Tuning a minibinder against a DUF6916 protein

Our target is a DUF6916 domain-containing protein from Skermanella stibiiresistens: MGVMMICEVVEIDYFQKQIGNIFMAQIGMEQVELRLIRIKEEVRGPRSTRTPFTLTFANPRDDERLERGRYDLVSEEGRKFQEVNLAPQAVRGQIQTYVAFFR

We start from this helical minibinder of 93 residues: SKPLSPAEQERLAKELMADIKADAERHKKEIKAMPPSKEKKALLEILLEAGKALKEWLSDLEKEGKLSKKHVEEIEKLIDQYAEFLEEELKAQ

This is the structural model for those sequences.
Amino acid sequence: MGVMMICEVVEIDYFQKQIGNIFMAQIGMEQVELRLIRIKEEVRGPRSTRTPFTLTFANPRDDERLERGRYDLVSEEGRKFQEVNLAPQAVRGQIQTYVAFFR
Amino acid sequence: SKPLSPAEQERLAKELMADIKADAERHKKEIKAMPPSKEKKALLEILLEAGKALKEWLSDLEKEGKLSKKHVEEIEKLIDQYAEFLEEELKAQ
């Protein structure tokens, strides 16, 4: 499967430089604008060659909500990330956040 | 995870400063083009949160020997100037 040689090997440093920037989540013909607001390194297992990390995205619009699911994301620079699993978190005021885990 | 030489640290600091300046200017233009709205207020709050996360990352880079304390302080001044702009925009909402 060619998928494991692409987005799942993404270095955390790329995303660190994108803090505050837009990632477009693709939903058929439509797009939902997400802002990357937080990156957290997770504990690296002894057999892991990479540090897993979690991204937190936020949407400022109260009329756009994503359900839990897999989405293609495109960064402002045009870099594509396929089938990113987004999990909605508790809403804070008008802001919905989503977490994506990268192993 | 490995420290950088002083020359590599200087190069990284210059890249980060340039990237942060460019991003901040782009975000300012985006914000100035937006009419007052719940969406604009939420975006301003999101960008303030992003700025805090960026500072946390810079602190990590210092601890990892990838940036000096002086470099971190210089970059944080840019982030603080941008945060001041965001706070002023929030007051106008």

The site on the target runs from helical Q16, across strands carrying G20, N21, R35, I37 and R38, to loops bearing P60 and I95. The binder faces it with its first two helices. All structures and binding changes here are computed, and none is measured. Each design is made from, and compared with, the best so far, which we call the template.

We begin with L47→R/E49→D/W57→G in helix 2, where the original residues touch target G20, R38 and Q16, respectively. As a result of these mutations, much predicted affinity is lost. No reliable pose emerges, so we cannot tell which change does the harm.

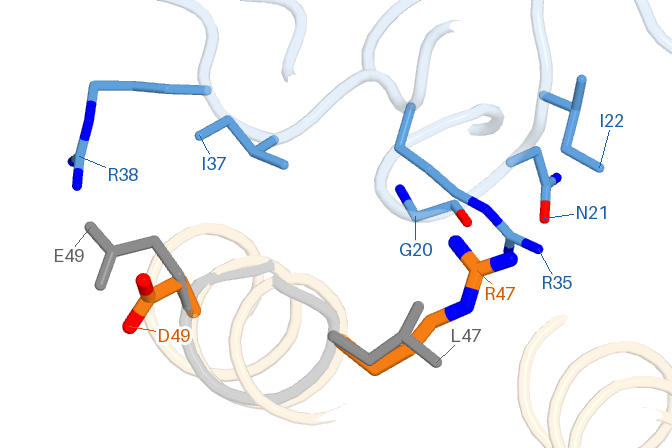
L47→R/E49→D is overlaid on the template's pose near target G20 and R38, with old side chains gray, new ones orange and target residues blue. Throughout, dashed lines are the polar contacts of just the one model drawn; the text follows the consensus of the predictions, so the two can differ.

Next is D23→V/R26→M/E49→N. Binder D23 and R26, in helix 1, hydrogen-bond to target N21, while R26 and E49 form salt bridges with target E76 and R38. Due to these changes, the modelled interaction is badly undermined. The binder's placement becomes uncertain, plausibly because valine and methionine cannot replace those polar links.

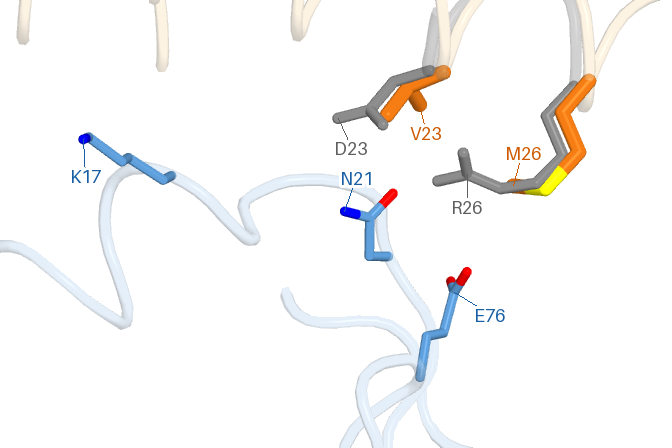
D23→V/R26→M is overlaid near target K17, N21 and E76.

In D23→T/E30→R/W57→R, we revisit the partners of target N21 and Q16 and add E30, which pairs with target R35 beside the like-charged E33. Owing to this set, the predicted complex weakens. T23 keeps its hydrogen bond, and R57 bonds to target Q16 and E41. R30 now pairs with target E33 but sits near R35, a repulsion that may contribute.

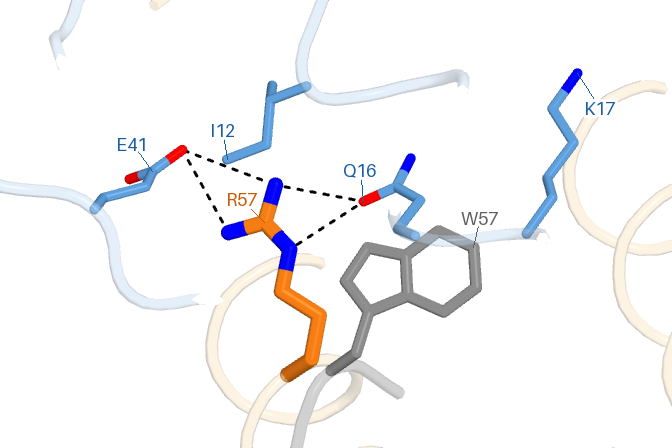
W57→R appears with target Q16, K17 and E41.

Now take E49→Q/A50→I/A53→Q. E49 pairs with target R38, and both helix 2 alanines graze target I19 and I37. As a result of the substitutions, computed affinity falls sharply. There is no dependable pose; lost charge and added bulk are both possible causes.

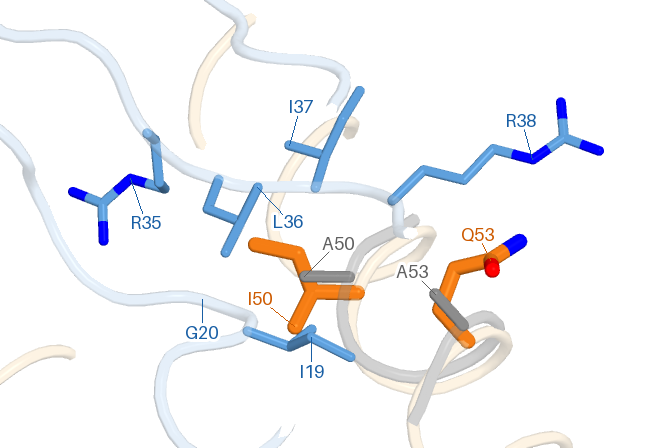
A50→I/A53→Q is shown with target I19, I37 and R38.

E30→D alone shortens the helix 1 partner of target R35. Due to this mutation, the predicted interaction is severely undermined. The binder has no clear placement despite keeping its charge, which suggests that reach matters here.

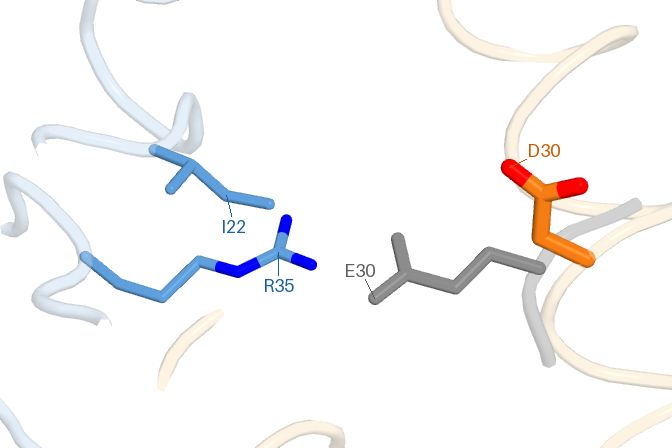
E30→D is overlaid near target I22 and R35.

E30→K reverses that same charge, next to target E33 and R35. Owing to the reversal, the modelled complex weakens greatly. No trustworthy pose remains. Repulsion from target R35 may be involved, although the earlier design with arginine here did keep a pose.

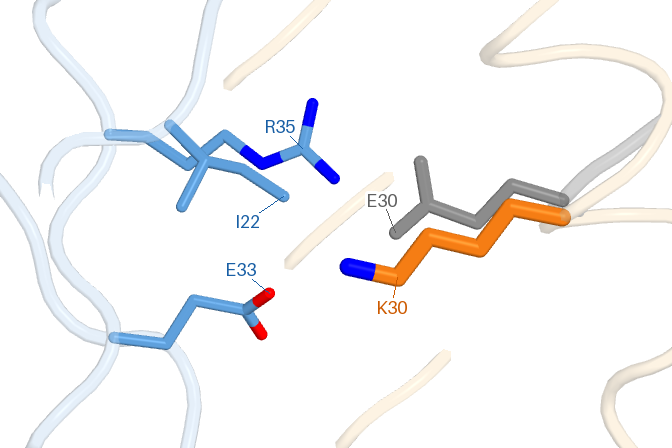
E30→K is overlaid near target I22, E33 and R35.

A42→G removes a helix 2 methyl group that rests against target P60 and I95. As a result, a great deal of predicted affinity is lost. The pose is unresolved; glycine may both leave a gap and loosen the helix.

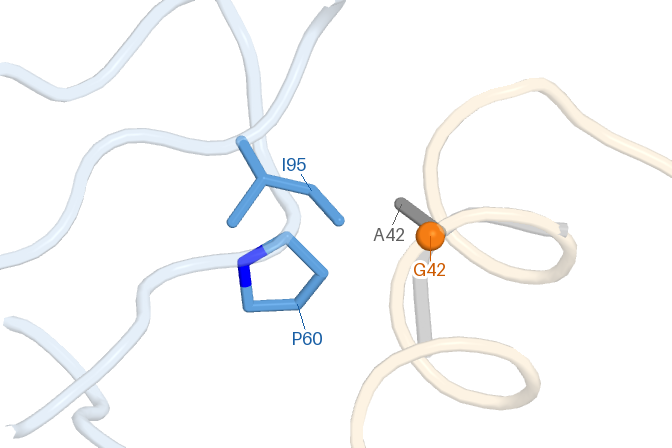
A42→G is overlaid near target P60 and I95.

A42→L instead enlarges the side chain facing target P60 and I95. Due to this change, the computed interaction is undermined. Leucine keeps both contacts and reaches target Q94, so the contacts alone do not explain the loss. Perhaps the space is tight.

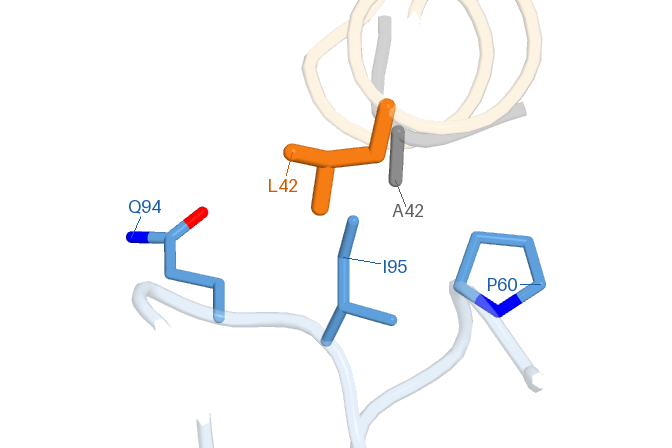
A42→L appears with target P60, Q94 and I95.

Back in helix 1, H27→F replaces a histidine that lies against target G20 and hydrogen-bonds to N21. Owing to the swap, the predicted complex becomes far weaker. It has no reliable arrangement, possibly because phenylalanine lacks histidine's hydrogen-bonding nitrogens.

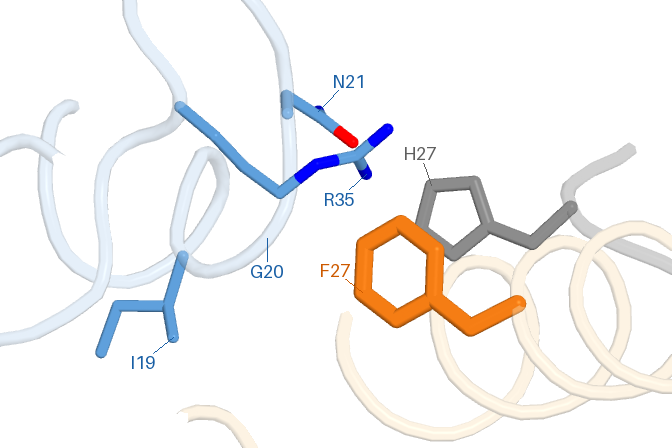
H27→F is shown with target G20, N21 and R35.

E15→I/E30→Q/E39→Q neutralizes three glutamates. E15 brushes target K17, E30 pairs with target R35, and E39 leans on target P60 and R61. As a result of these mutations, expected affinity drops steeply. We get no firm pose, and can only infer that this basic surface may favor some negative charge.

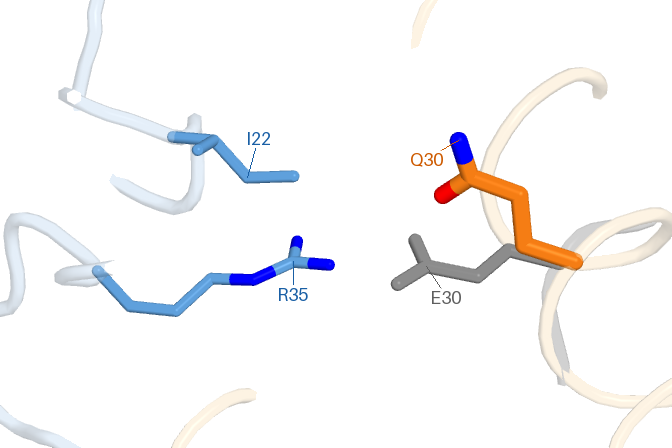
E30→Q is overlaid near target I22 and R35.

Consider D19→E/E39→K/A50→F. D19 skims target K17, E39 meets target P60 and R61, and A50 just reaches the patch around target I19 and I37. Due to this combination, the modelled interaction is heavily undermined. The binder docks differently: E19 pairs with target R92, K39 has no lasting contact, and F50 presses on target I19, R38 and I39. The large ring may not fit the original arrangement.

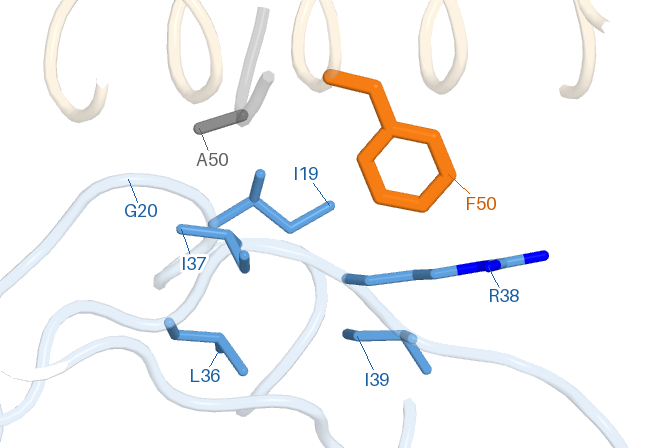
A50→F appears with target I19, R38 and I39.

We turn to L47→Q/L54→K/Y82→F. In helix 2, L47 rests on target G20 and L54 hardly reaches target I19; Y82, in helix 3, has no stable target contact. Owing to these mutations, the predicted complex strengthens greatly, and this design becomes the template.

Q47 hydrogen-bonds to the backbone of target G20, while K54 lies along target I19 and bonds to its backbone. Elsewhere, A53 settles against target I19 and K38 gains a backbone hydrogen bond to target Q94, though H27 leaves target G20. F82 stays out of contact. The polar side chains probably satisfy backbone groups that leucine cannot, but no mutation is tested separately.

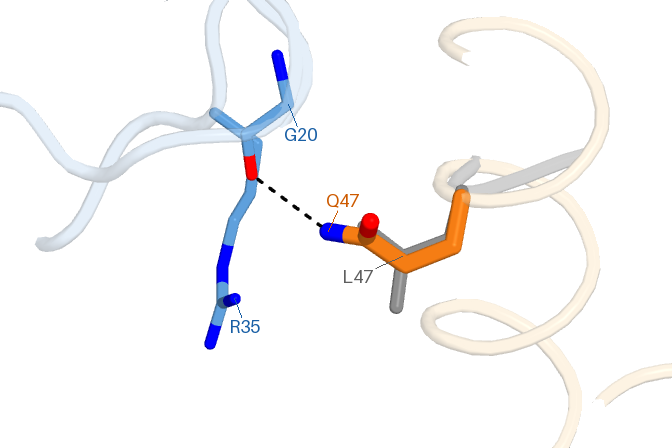
L47→Q is shown with target G20 and R35.

R26→E reverses the charge of the residue linking helix 1 to target N21 and E76. As a result, much of the computed affinity is lost. The binder shifts to another pose, where E26 only grazes target R92. Turning attraction to target E76 into repulsion is a likely cause.

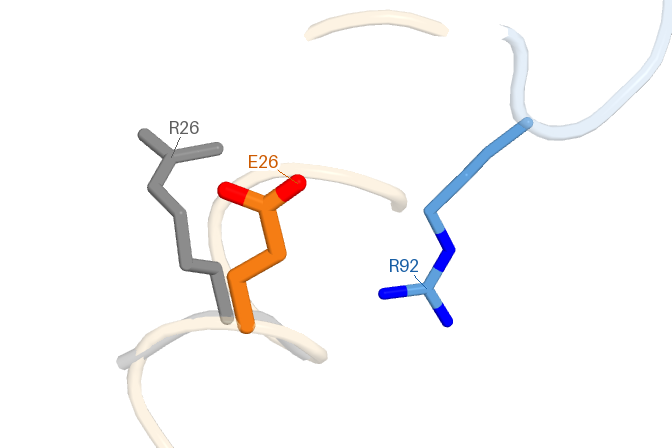
R26→E appears near target R92, with the two binders overlaid.

E30→W/E49→W/A53→W replaces the salt bridges from E30 to target R35 and from E49 to target R38 and R92, along with the alanine on target I19. Due to these changes, the predicted interaction is undermined. The tryptophans lie against target I22, I37 and R38, respectively, but that packing apparently does not repay the lost charge pairs.

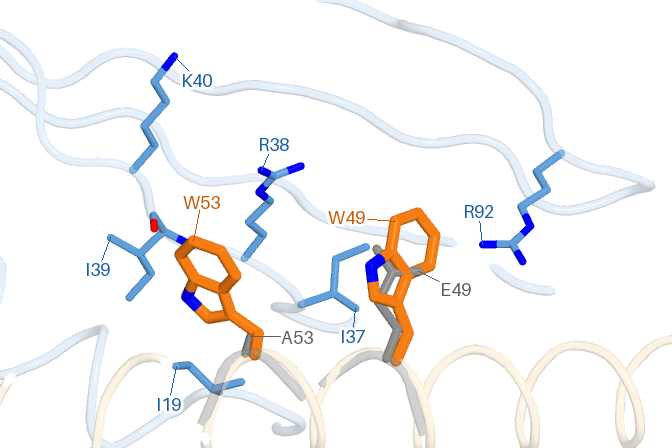
E49→W/A53→W is shown with target I19, I37, R38 and R92.

In R26→S/A42→Q/W57→N, we alter the arginine bonded to target N21 and E76, the alanine against target P60, Q94 and I95, and the tryptophan on target Q16 and K17. Owing to this set, the modelled complex weakens drastically. No convincing pose is found, perhaps because widely separated supports change together.

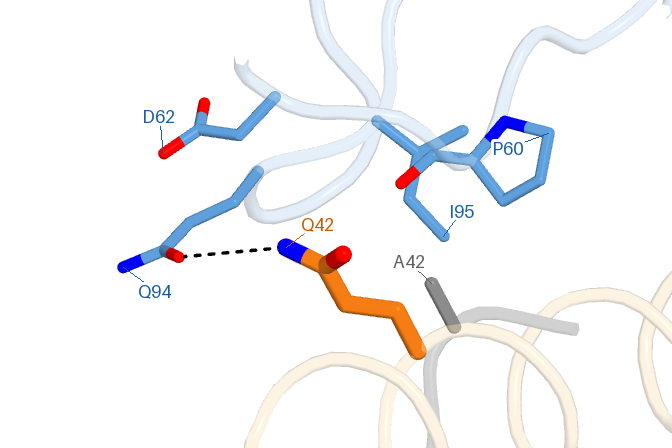
A42→Q appears with target P60, Q94 and I95.

E39→N changes a glutamate early in helix 2 that rests on target P60 and R61. As a result of this mutation, predicted affinity is gained, and we carry N39 into the template. Asparagine gives up target P60, keeps R61 and hydrogen-bonds to Q94. Its short, neutral amide seems well placed for that bond.

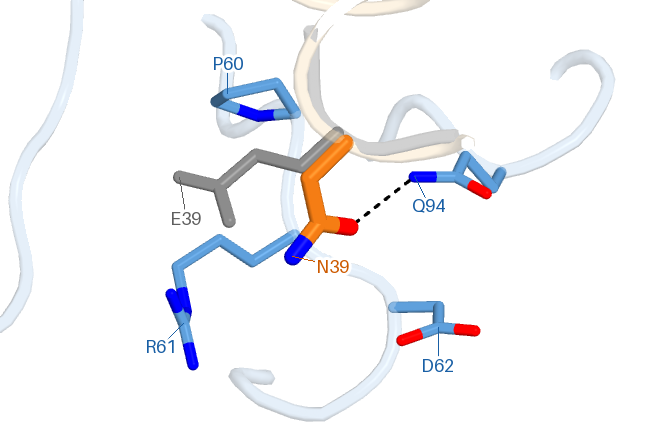
E39→N is shown with target P60, R61, D62 and Q94.

On this template we try A42→L, where alanine meets target P60, Q94 and I95. Due to the mutation, the computed interaction is undermined. Leucine loses target I95, and both K38 and N39 trade their bonds to target Q94 for contacts with D62. The extra bulk appears to disturb the fit against these loops.

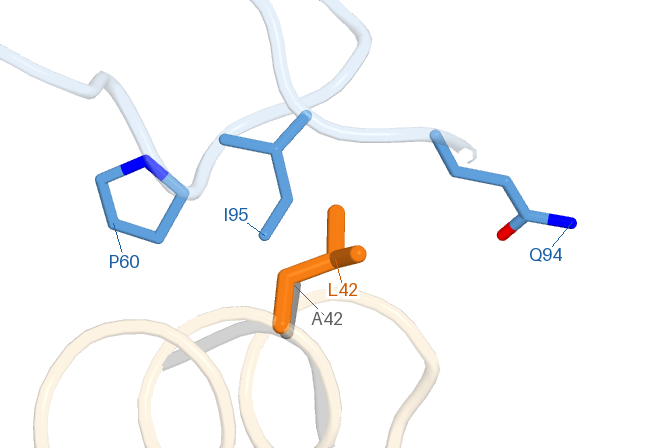
A42→L is drawn beside target P60, Q94 and I95.

Next comes E30→K/N39→Q/L43→Y. E30 pairs with target R35, N39 engages target R61 and Q94, and L43 sits against target R35 and P60. Owing to these substitutions, the predicted complex weakens severely. Its geometry is uncertain. E30→K was already damaging alone, so we learn little about the other two.

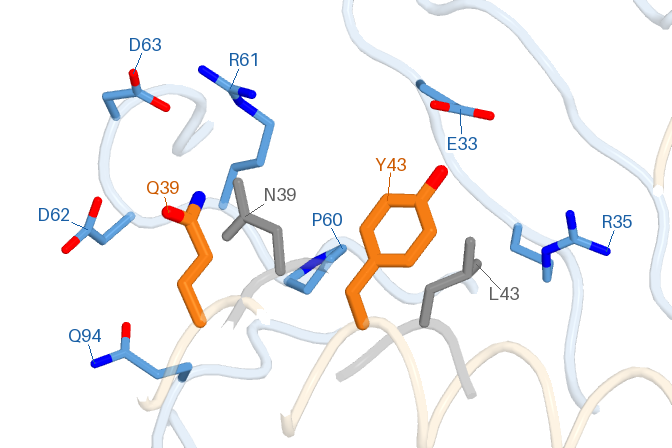
N39→Q/L43→Y appears with target R35, P60, R61 and Q94.

K38→T/Q47→T/A53→L changes the residues hydrogen-bonded to target Q94 and G20, plus the alanine on target I19. As a result, expected affinity falls a long way. No reliable pose explains it, but threonine may be too short at 47, or leucine too large at 53.

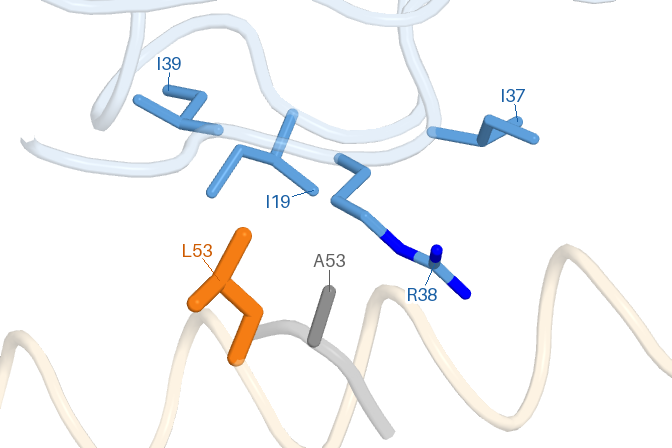
A53→L is shown with target I19, I37 and R38.

The best design overall carries E39→N/L47→Q/L54→K/Y82→F. Its interface is modelled with confidence, and it is predicted to bind far better than the start.

Here is its sequence: SKPLSPAEQERLAKELMADIKADAERHKKEIKAMPPSKNKKALLEIQLEAGKAKKEWLSDLEKEGKLSKKHVEEIEKLIDQFAEFLEEELKAQ

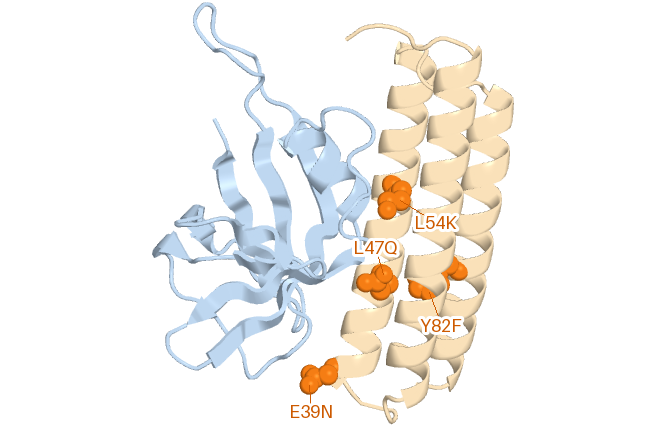
The whole final complex shows the target in pale blue, the binder in pale orange and the mutated side chains as orange spheres.

So what does this target want? Along binder helix 2, the predictions favor long polar side chains that reach the target backbone at I19 and G20, as Q47 and K54 do, though their benefit is seen only together and with F82. They favor asparagine at 39 for target Q94, and alanine at 42 over either glycine or leucine. Binder L43, I46 and W57 supply hydrophobic packing, and acidic E49 meets target R38 and R92, although none is tested alone.

On helix 1, the predictions favor hydrogen-bonding residues at 23, 26 and 27 around target N21, a positive charge at 26 for target E76, and a full-length glutamate at 30 for target R35. They argue against reversing those charges, shortening E30 or making 27 nonpolar. More tentatively, since the evidence comes from combined mutations, they favor keeping bulky side chains away from 50 and 53.